A nanobody against a Gallaecimonas STAS domain

A threonine stands where a loop runs into a helix on our target, a STAS domain-containing protein from Gallaecimonas. Beside it stretches a leucine-rich surface, edged with arginines and acidic residues. Every structure and binding effect here is computed, and none is measured.

The target sequence is: MSLDIRWQSPELQLAGTLDRNTVPGLWQRRASFVGLKTLAVNGLDKVDTAGLAVLLDLCERYPEVRVTGASERLKKLAELGDLEDILPIEHS

The starting nanobody is: EVQLVESGGGLVQPGGSLRLSCAASGRTDSLAIMAWFRQAPGQEREFVAGIILFPSVTLYADSVRGRFTNSRDNSKNTLYLQMNSLRAEDTAVYYCAAIADGGSFDYGEAEAYDYWGQGTLVTVSS

Predicted complex (target, then binder):
């Protein structure tokens, strides 16, 4: 299981598995995405609680960011957990 | 098994501060999320603040953001809730709760939590 990270400013694309095993690689780089505006997650097949934590950290760190391609599960989780201000998912 | 014990509740005036502690024991390395909930008389338990333990990210309900701070002391297996600028509507029994690794993502829902403490009463009154 692996995570593919593509940074093409101002877009960060994540694909594959974002879980406790792959999060450390992204976590180590979390401050390197200067100017991040779009966090594209449509390629993520798997996200666990560690994956959620790093997504939330990125959104707090880069307050202009919008999350695109979120699964229905992630959208619902954000809605139920009152994360809409913290995890700014584009709904359109 | 995990045991959670809250402490630090009491009576405080509006605008005051209070720090709650939650001491965790047992298989604490099996936890993914720890959180504080509160319950006022006649109301359901509501999420107050939480922490995703790895890679350690804090979460807050809108009603407490900016006033409450969650933190953790790894050497003591203890979760703290620093409550500042307290208001009468913060009066409640405060509960520490935890979700096991591999469990639910629904950290704002009391039903998602596997472990609960006994509660500590916070009263904000003149």
């Amino acid at each position: 299981m692996s995570l593919d990270i593509r940074w093409q400013s101002p877009e960060l694309q994540l694909a594959g598995t974002l879980d406790r095993n792959t999060v450390p690689g992204l976590w180590q780089r979390r401050a390197s995405f200067v100017g991040l505006k779009t966090l594209a997650v449509n390629g993520l097949d798997k996200v666990d609680t560690a994956g959620l934590a790093v997504l939330l950290d990125l959104c707090e760190r880069y307050p202009e960011v919008r999350v695109t391609g979120a699964s229905e599960r992630l959208k619902k989780l954000a809605e139920l957990g009152d994360l809409e201000d913290i995890l700014p998912i584009e709904h359109s | 098994e995990v045991q959670l014990v809250e402490s630090g509740g009491g009576l405080v005036q509006p605008g005051g501060s209070l720090r709650l502690s939650c001491a965790a024991s047992g298989r604490t390395d099996s936890l993914a999320i720890m959180a504080w909930f509160r319950q006022a008389p006649g109301q359901e338990r509501e999420f107050v603040a939480g922490i995703i333990l790895f890679p350690s990210v804090t979460l807050y309900a809108d009603s407490v953001r900016g006033r409450f701070t969650n933190s953790r002391d790894n050497s003591k297996n203890t979760l703290y809730l620093q409550m500042n600028s307290l208001r009468a509507e913060d009066t409640a029994v405060y509960y520490c709760a935890a979700i096991a690794d591999g469990g639910s993502f629904d950290y704002g829902e009391a039903e998602a939590y596997d472990y609960w403490g006994q509660g500590t009463l916070v009263t904000v009154s003149s």

We number straight along each chain, without an antibody scheme. The threonine is the target's T49. Each step changes binder residues in the incumbent, the best design so far.

We begin with Y107F in CDR3, where the tyrosine rests on target L83 and hydrogen-bonds to the backbone of G81. If we introduce it, we see tighter predicted binding. Phenylalanine gives up the hydrogen bond and keeps L83, so this greasy spot probably suits a plain ring. We keep the change.

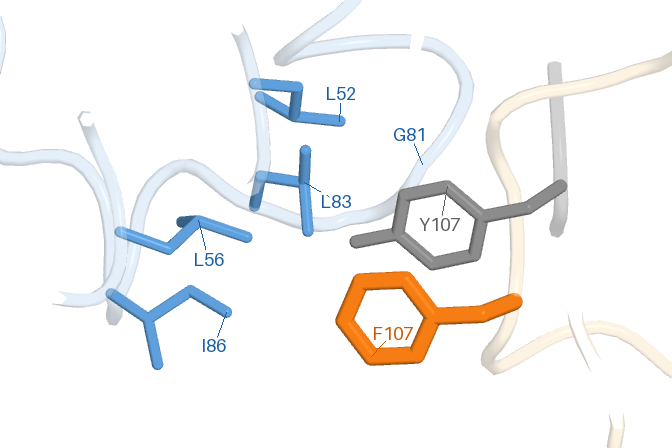
Y107F near target G81 and L83, with the old side chain gray, the new one orange and target residues blue. These views use one predicted model apiece and draw its polar contacts as dashes; only those that persist from model to model count as bonds in the text.

Next is L59I in CDR2, where leucine lies against target L56. With it, the modelled binder grips the target better. Isoleucine holds L56 and also reaches I86, suggesting that its branching fits these helices more snugly. It joins the incumbent.

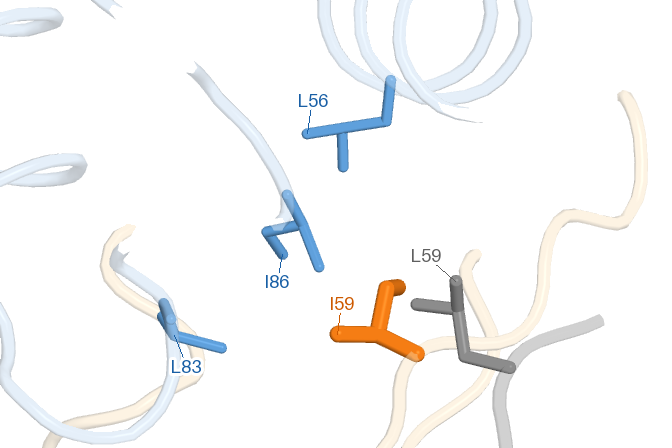
L59I beside target L56, L83 and I86.

S104A changes a CDR3 serine that just brushes target T49 and R73. On this prediction, it would make binding much weaker. Alanine makes no lasting contact, and binder F107 loses target L77. The hydroxyl may help position the loop. We keep serine.

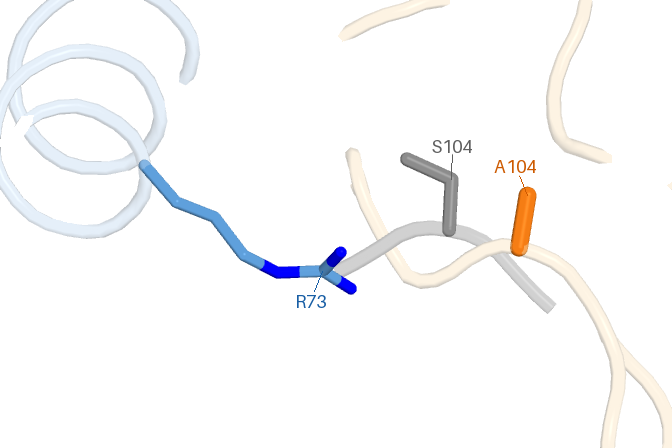
S104A near target R73.

D101F replaces a CDR3 aspartate that pairs with target R20 in the starting design but has no stable contact in the incumbent. The predicted verdict is a badly impaired binder, with no reliable placement on the target. A large ring may be unwelcome near that arginine, so aspartate stays.

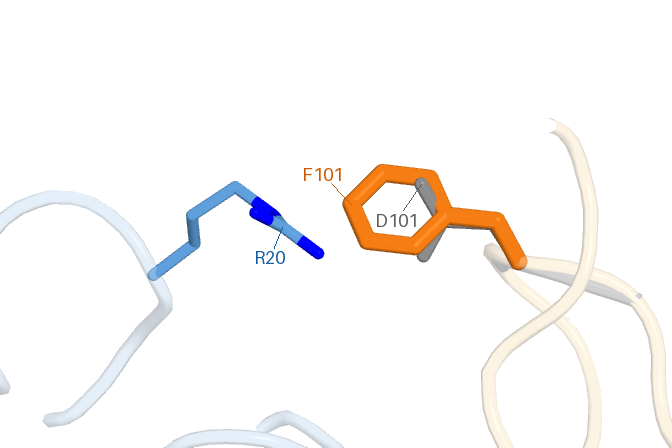
D101F near target R20, overlaid on the earlier design's pose.

Now take S104D+F105I. The serine grazes target T49 and R73, while the phenylalanine leans on T49, L52, R73 and L74. If we introduce both, we see far looser predicted binding. No convincing complex forms, and we cannot separate the two effects. The incumbent stands.

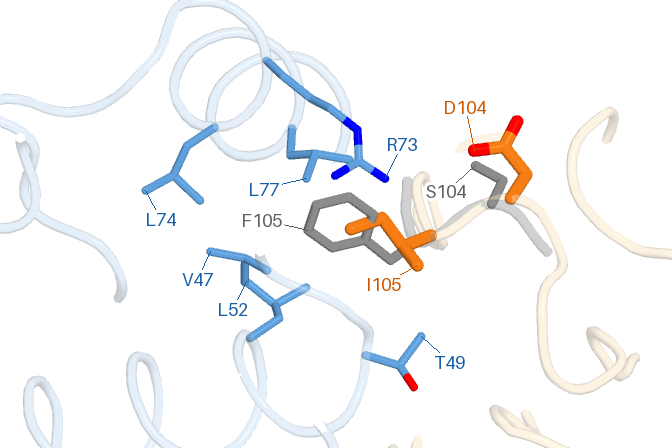
S104D+F105I among target T49, L52, R73 and L74.

M34L+F54I+S104D+F105I combines that pair with changes to M34 in CDR1, which has no regular target contact, and F54 in CDR2, which rests on target R20 and A50. With all four, the binder is predicted to grip better, and it becomes the incumbent.

The pose shifts. D104 forms a salt bridge with target R73, and I105 nestles against V47, D48, T49, L52 and L77. Binder I54 skims target W27 and A53, while L34 still makes no steady contact. Elsewhere, binder F47, P55 and V57 gain target L80, L56 and I86 respectively, and binder I52 leaves T49, L52 and A53. The CDR3 pair apparently needs one or both companion changes, perhaps to permit this new seating.

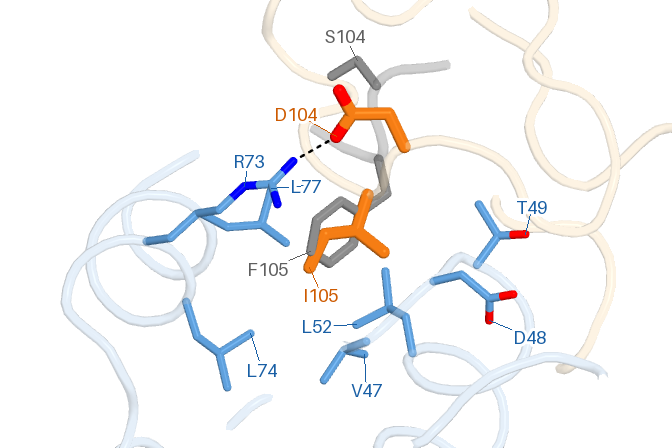
The S104D and F105I changes with target V47, D48, T49, L52, R73 and L77.

A100S+D101S+G102A+D104E reworks CDR3. A100 lightly touches target T49, and D101 skims R20, T49 and A50. The G102 backbone hydrogen-bonds to T49, and D104 pairs with R73. On this prediction, binding would be much weaker, with no dependable pose. Crowding at the glycine or a lengthened acid could be responsible, but neither is isolated. We keep none of them.

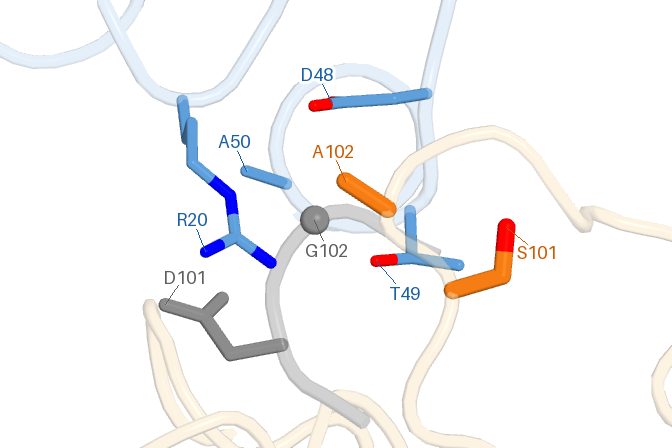
D101S and G102A near target R20, D48, T49 and A50.

I33L+I52L+I99F+D106N spans all three CDRs. Binder I33 and I99 graze target T49, I52 sits on L56, and D106 brushes R73 and L77. The computed verdict is a severely impaired binder that finds no trustworthy position. Altered packing and lost charge are both plausible causes. The incumbent remains.

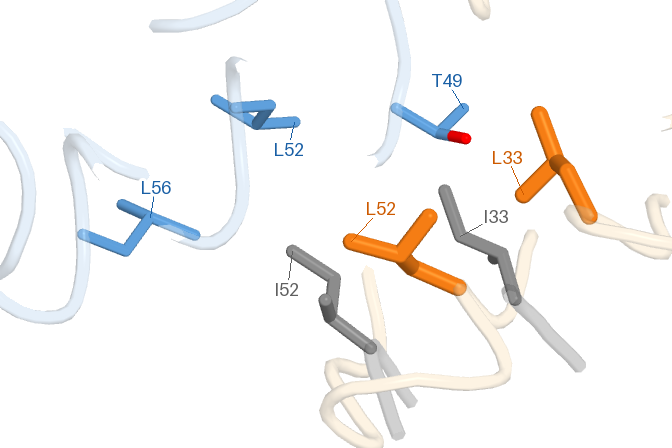
I33L and I52L near target T49, L52 and L56.

A100L enlarges the alanine that lightly touches target T49. If we introduce it, we see steady predicted binding. The residue now hydrogen-bonds to T49 through its backbone, and the larger side chain seems to find nothing to grip. We stay with alanine.

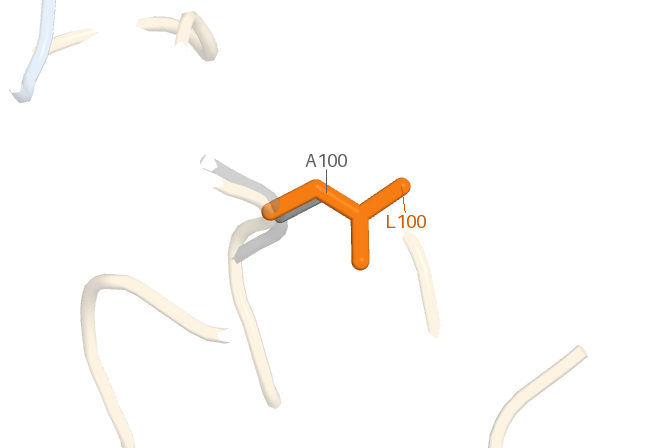
A100L, with no target residue close enough to draw.

T58K+A100L adds a change to a CDR2 threonine at the fringe of target D82 and I86. With this pair, the modelled binder grips about the same. L100 repeats its backbone bond, and K58 only grazes the same neighbors. A nearby acid does not guarantee a salt bridge. Neither change is kept.

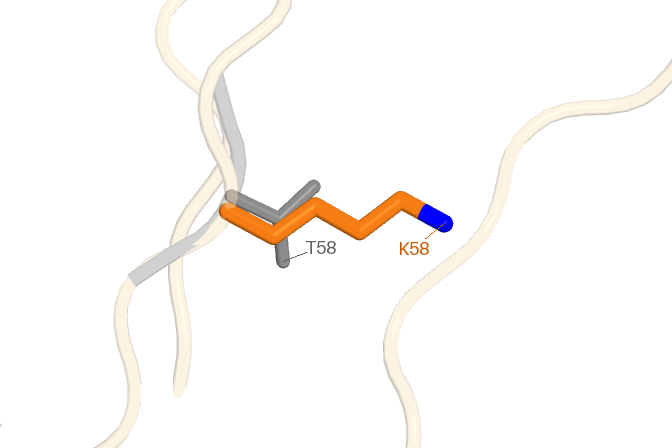
T58K, with no target residue near enough to show.

S56G+V57S alters CDR2, where the serine has no lasting contact and the valine presses on target I86. On this prediction, binding would be stronger, and we adopt both. G56 makes no steady contact and S57 only skims target L56 and I86, but binder I33, I52 and I54 now pack against target T49, L52 and A53 respectively. Perhaps a more flexible, less bulky loop lets its neighbors settle, though neither change can take the credit alone.

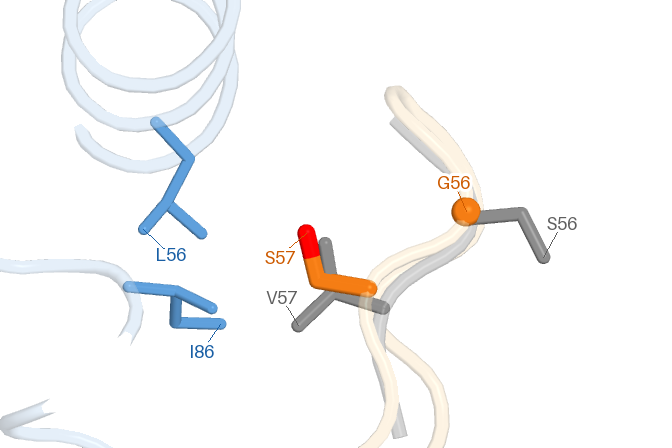
S56G+V57S near target L56 and I86.

I52K changes the CDR2 isoleucine lying across target L52 and L56. The predicted verdict is a greatly impaired binder, without a credible pose. Burying a charge against leucines is probably too costly, so isoleucine stays.

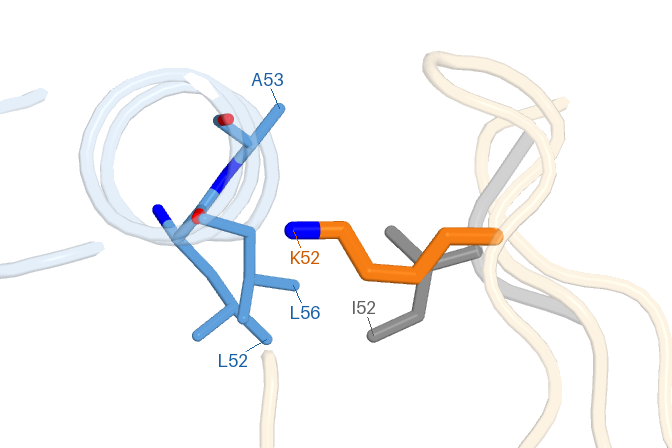
I52K by target L52, A53 and L56, overlaid on the earlier design's pose.

In I33Q+P55M+G102E+G103Y, binder I33 starts out against target T49, and P55 against L56 and D57. Both glycines hydrogen-bond to T49 through their backbones. If we introduce the set, we see far looser predicted binding and no settled complex. Side chains on the glycines might obstruct their approach, though any of the four could contribute. We discard the set.

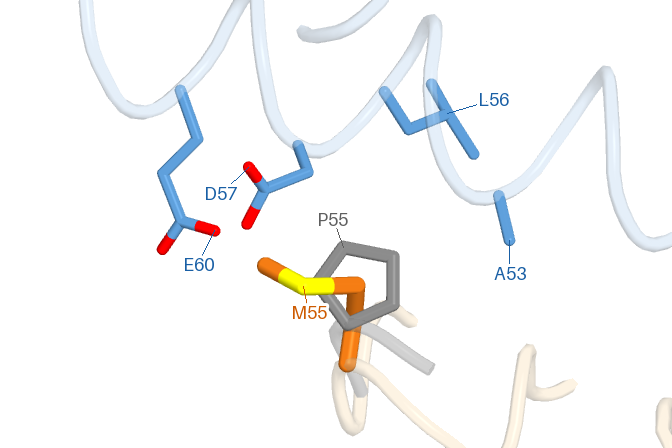
P55M near target A53, L56, D57 and E60, overlaid on the earlier design's pose.

G102S changes just one of those glycines bonded to target T49. With it, the binder is predicted to grip far worse, and it cannot be placed with confidence. Even serine seems too much here, for lack of room or because the turn needs glycine's backbone freedom. Glycine stays.

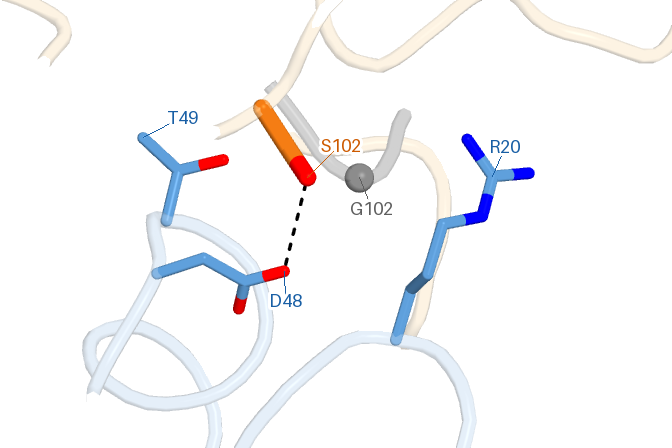
G102S near target R20, D48 and T49.

I105L swaps isomers at a residue touching target V47, D48, L52 and L77. On this prediction, binding would be weaker. Leucine loses L52 while keeping the rest, and binder I54 slips off target A53. In this pose the pocket seems to prefer branching close to the backbone, and we retain isoleucine.

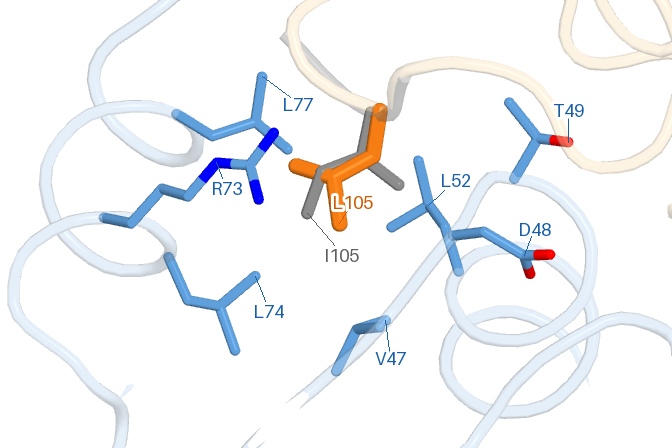
I105L among target V47, D48, L52 and L77.

G103Y changes the other glycine, whose hydrogen bonds to target T49 include one from backbone to backbone. The computed verdict is a badly impaired binder with no reliable pose. So close an approach probably leaves no space for a ring. The incumbent is unchanged.

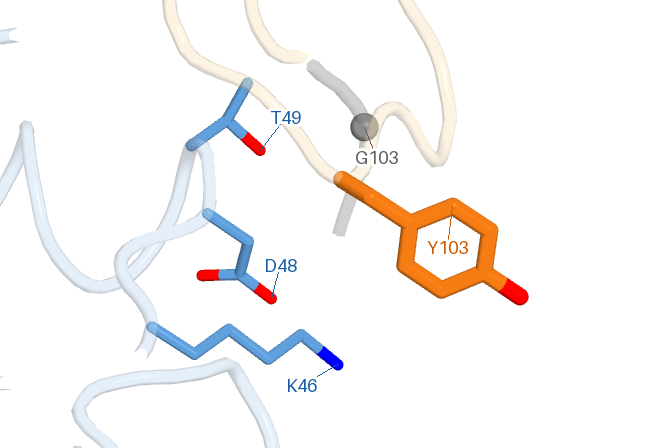
G103Y near target K46, D48 and T49, overlaid on the earlier design's pose.

A32F+I52F changes a CDR1 alanine resting on target T49 and the isoleucine on target L52 and L56. If we introduce both, we see looser predicted binding. F32 touches T49 and L52, while F52 keeps L56 and trades L52 for L83 and I86. Other contacts appear, but binder I33, I59 and I105 lose target T49, L80 and V47 respectively. The rings may displace neighbors that already fit, and we keep neither.

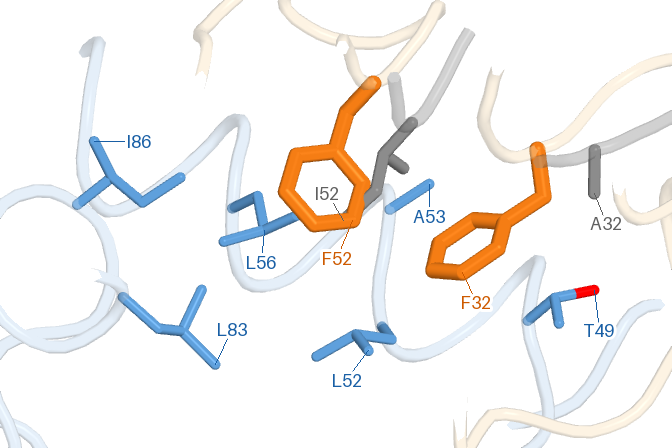
A32F+I52F with target T49, L52, L56, L83 and I86.

I33F enlarges the CDR1 isoleucine set against target T49. With it, the modelled binder grips far worse. The ring makes no steady contact. Binder I105 gains T49, but I52, I59 and F107 lose target L52, I86 and L80 respectively, suggesting that the bulk unsettles the wider interface. Isoleucine stays.

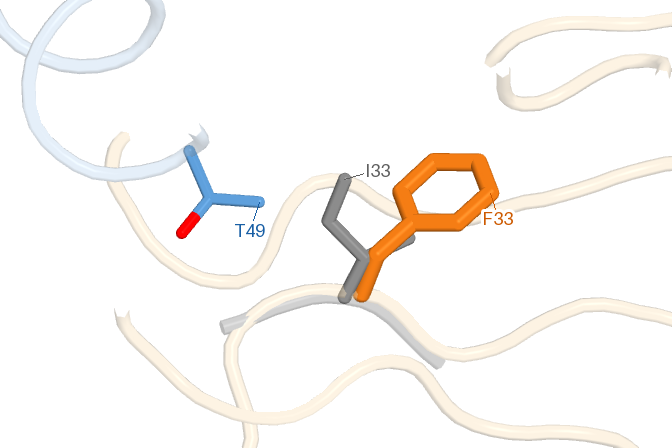
I33F beside target T49.

The best design overall carries M34L+F54I+S56G+V57S+L59I+S104D+F105I+Y107F. It is predicted to bind far better than the start, with a confidently modelled interface.

Its sequence is: EVQLVESGGGLVQPGGSLRLSCAASGRTDSLAILAWFRQAPGQEREFVAGIILIPGSTIYADSVRGRFTNSRDNSKNTLYLQMNSLRAEDTAVYYCAAIADGGDIDFGEAEAYDYWGQGTLVTVSS

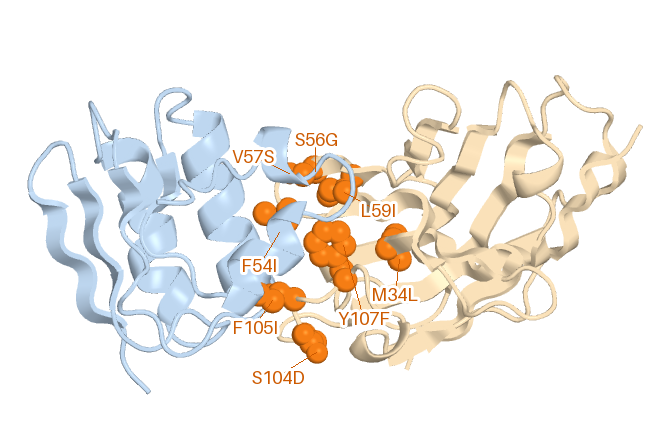
The final complex, with the target pale blue, the binder pale orange and side chains that differ from the start as orange spheres.

So what does this target want? The predictions favor a close backbone embrace of its T49, made by binder G102 and G103, with compact A32 and I33 alongside. They favor well-fitted hydrophobic side chains across its leucine-rich face: binder I52 on L52 and L56, I105 between V47, L52 and L77, and I59 and F107 around L80 and L83. Binder F47, I54 and P55 extend that cover, with small residues at 56 and 57.

At the rim, the favored design matches charges. Binder D101 meets target R20, D104 and D106 meet R73, and framework R65 meets D85, while the Y60 backbone bonds to D82. The predictions argue against side chains on the two CDR3 glycines, a charge at binder position 52, and rings at 33 or 101. They also advise judging changes in context, since S104D+F105I is favored only in company.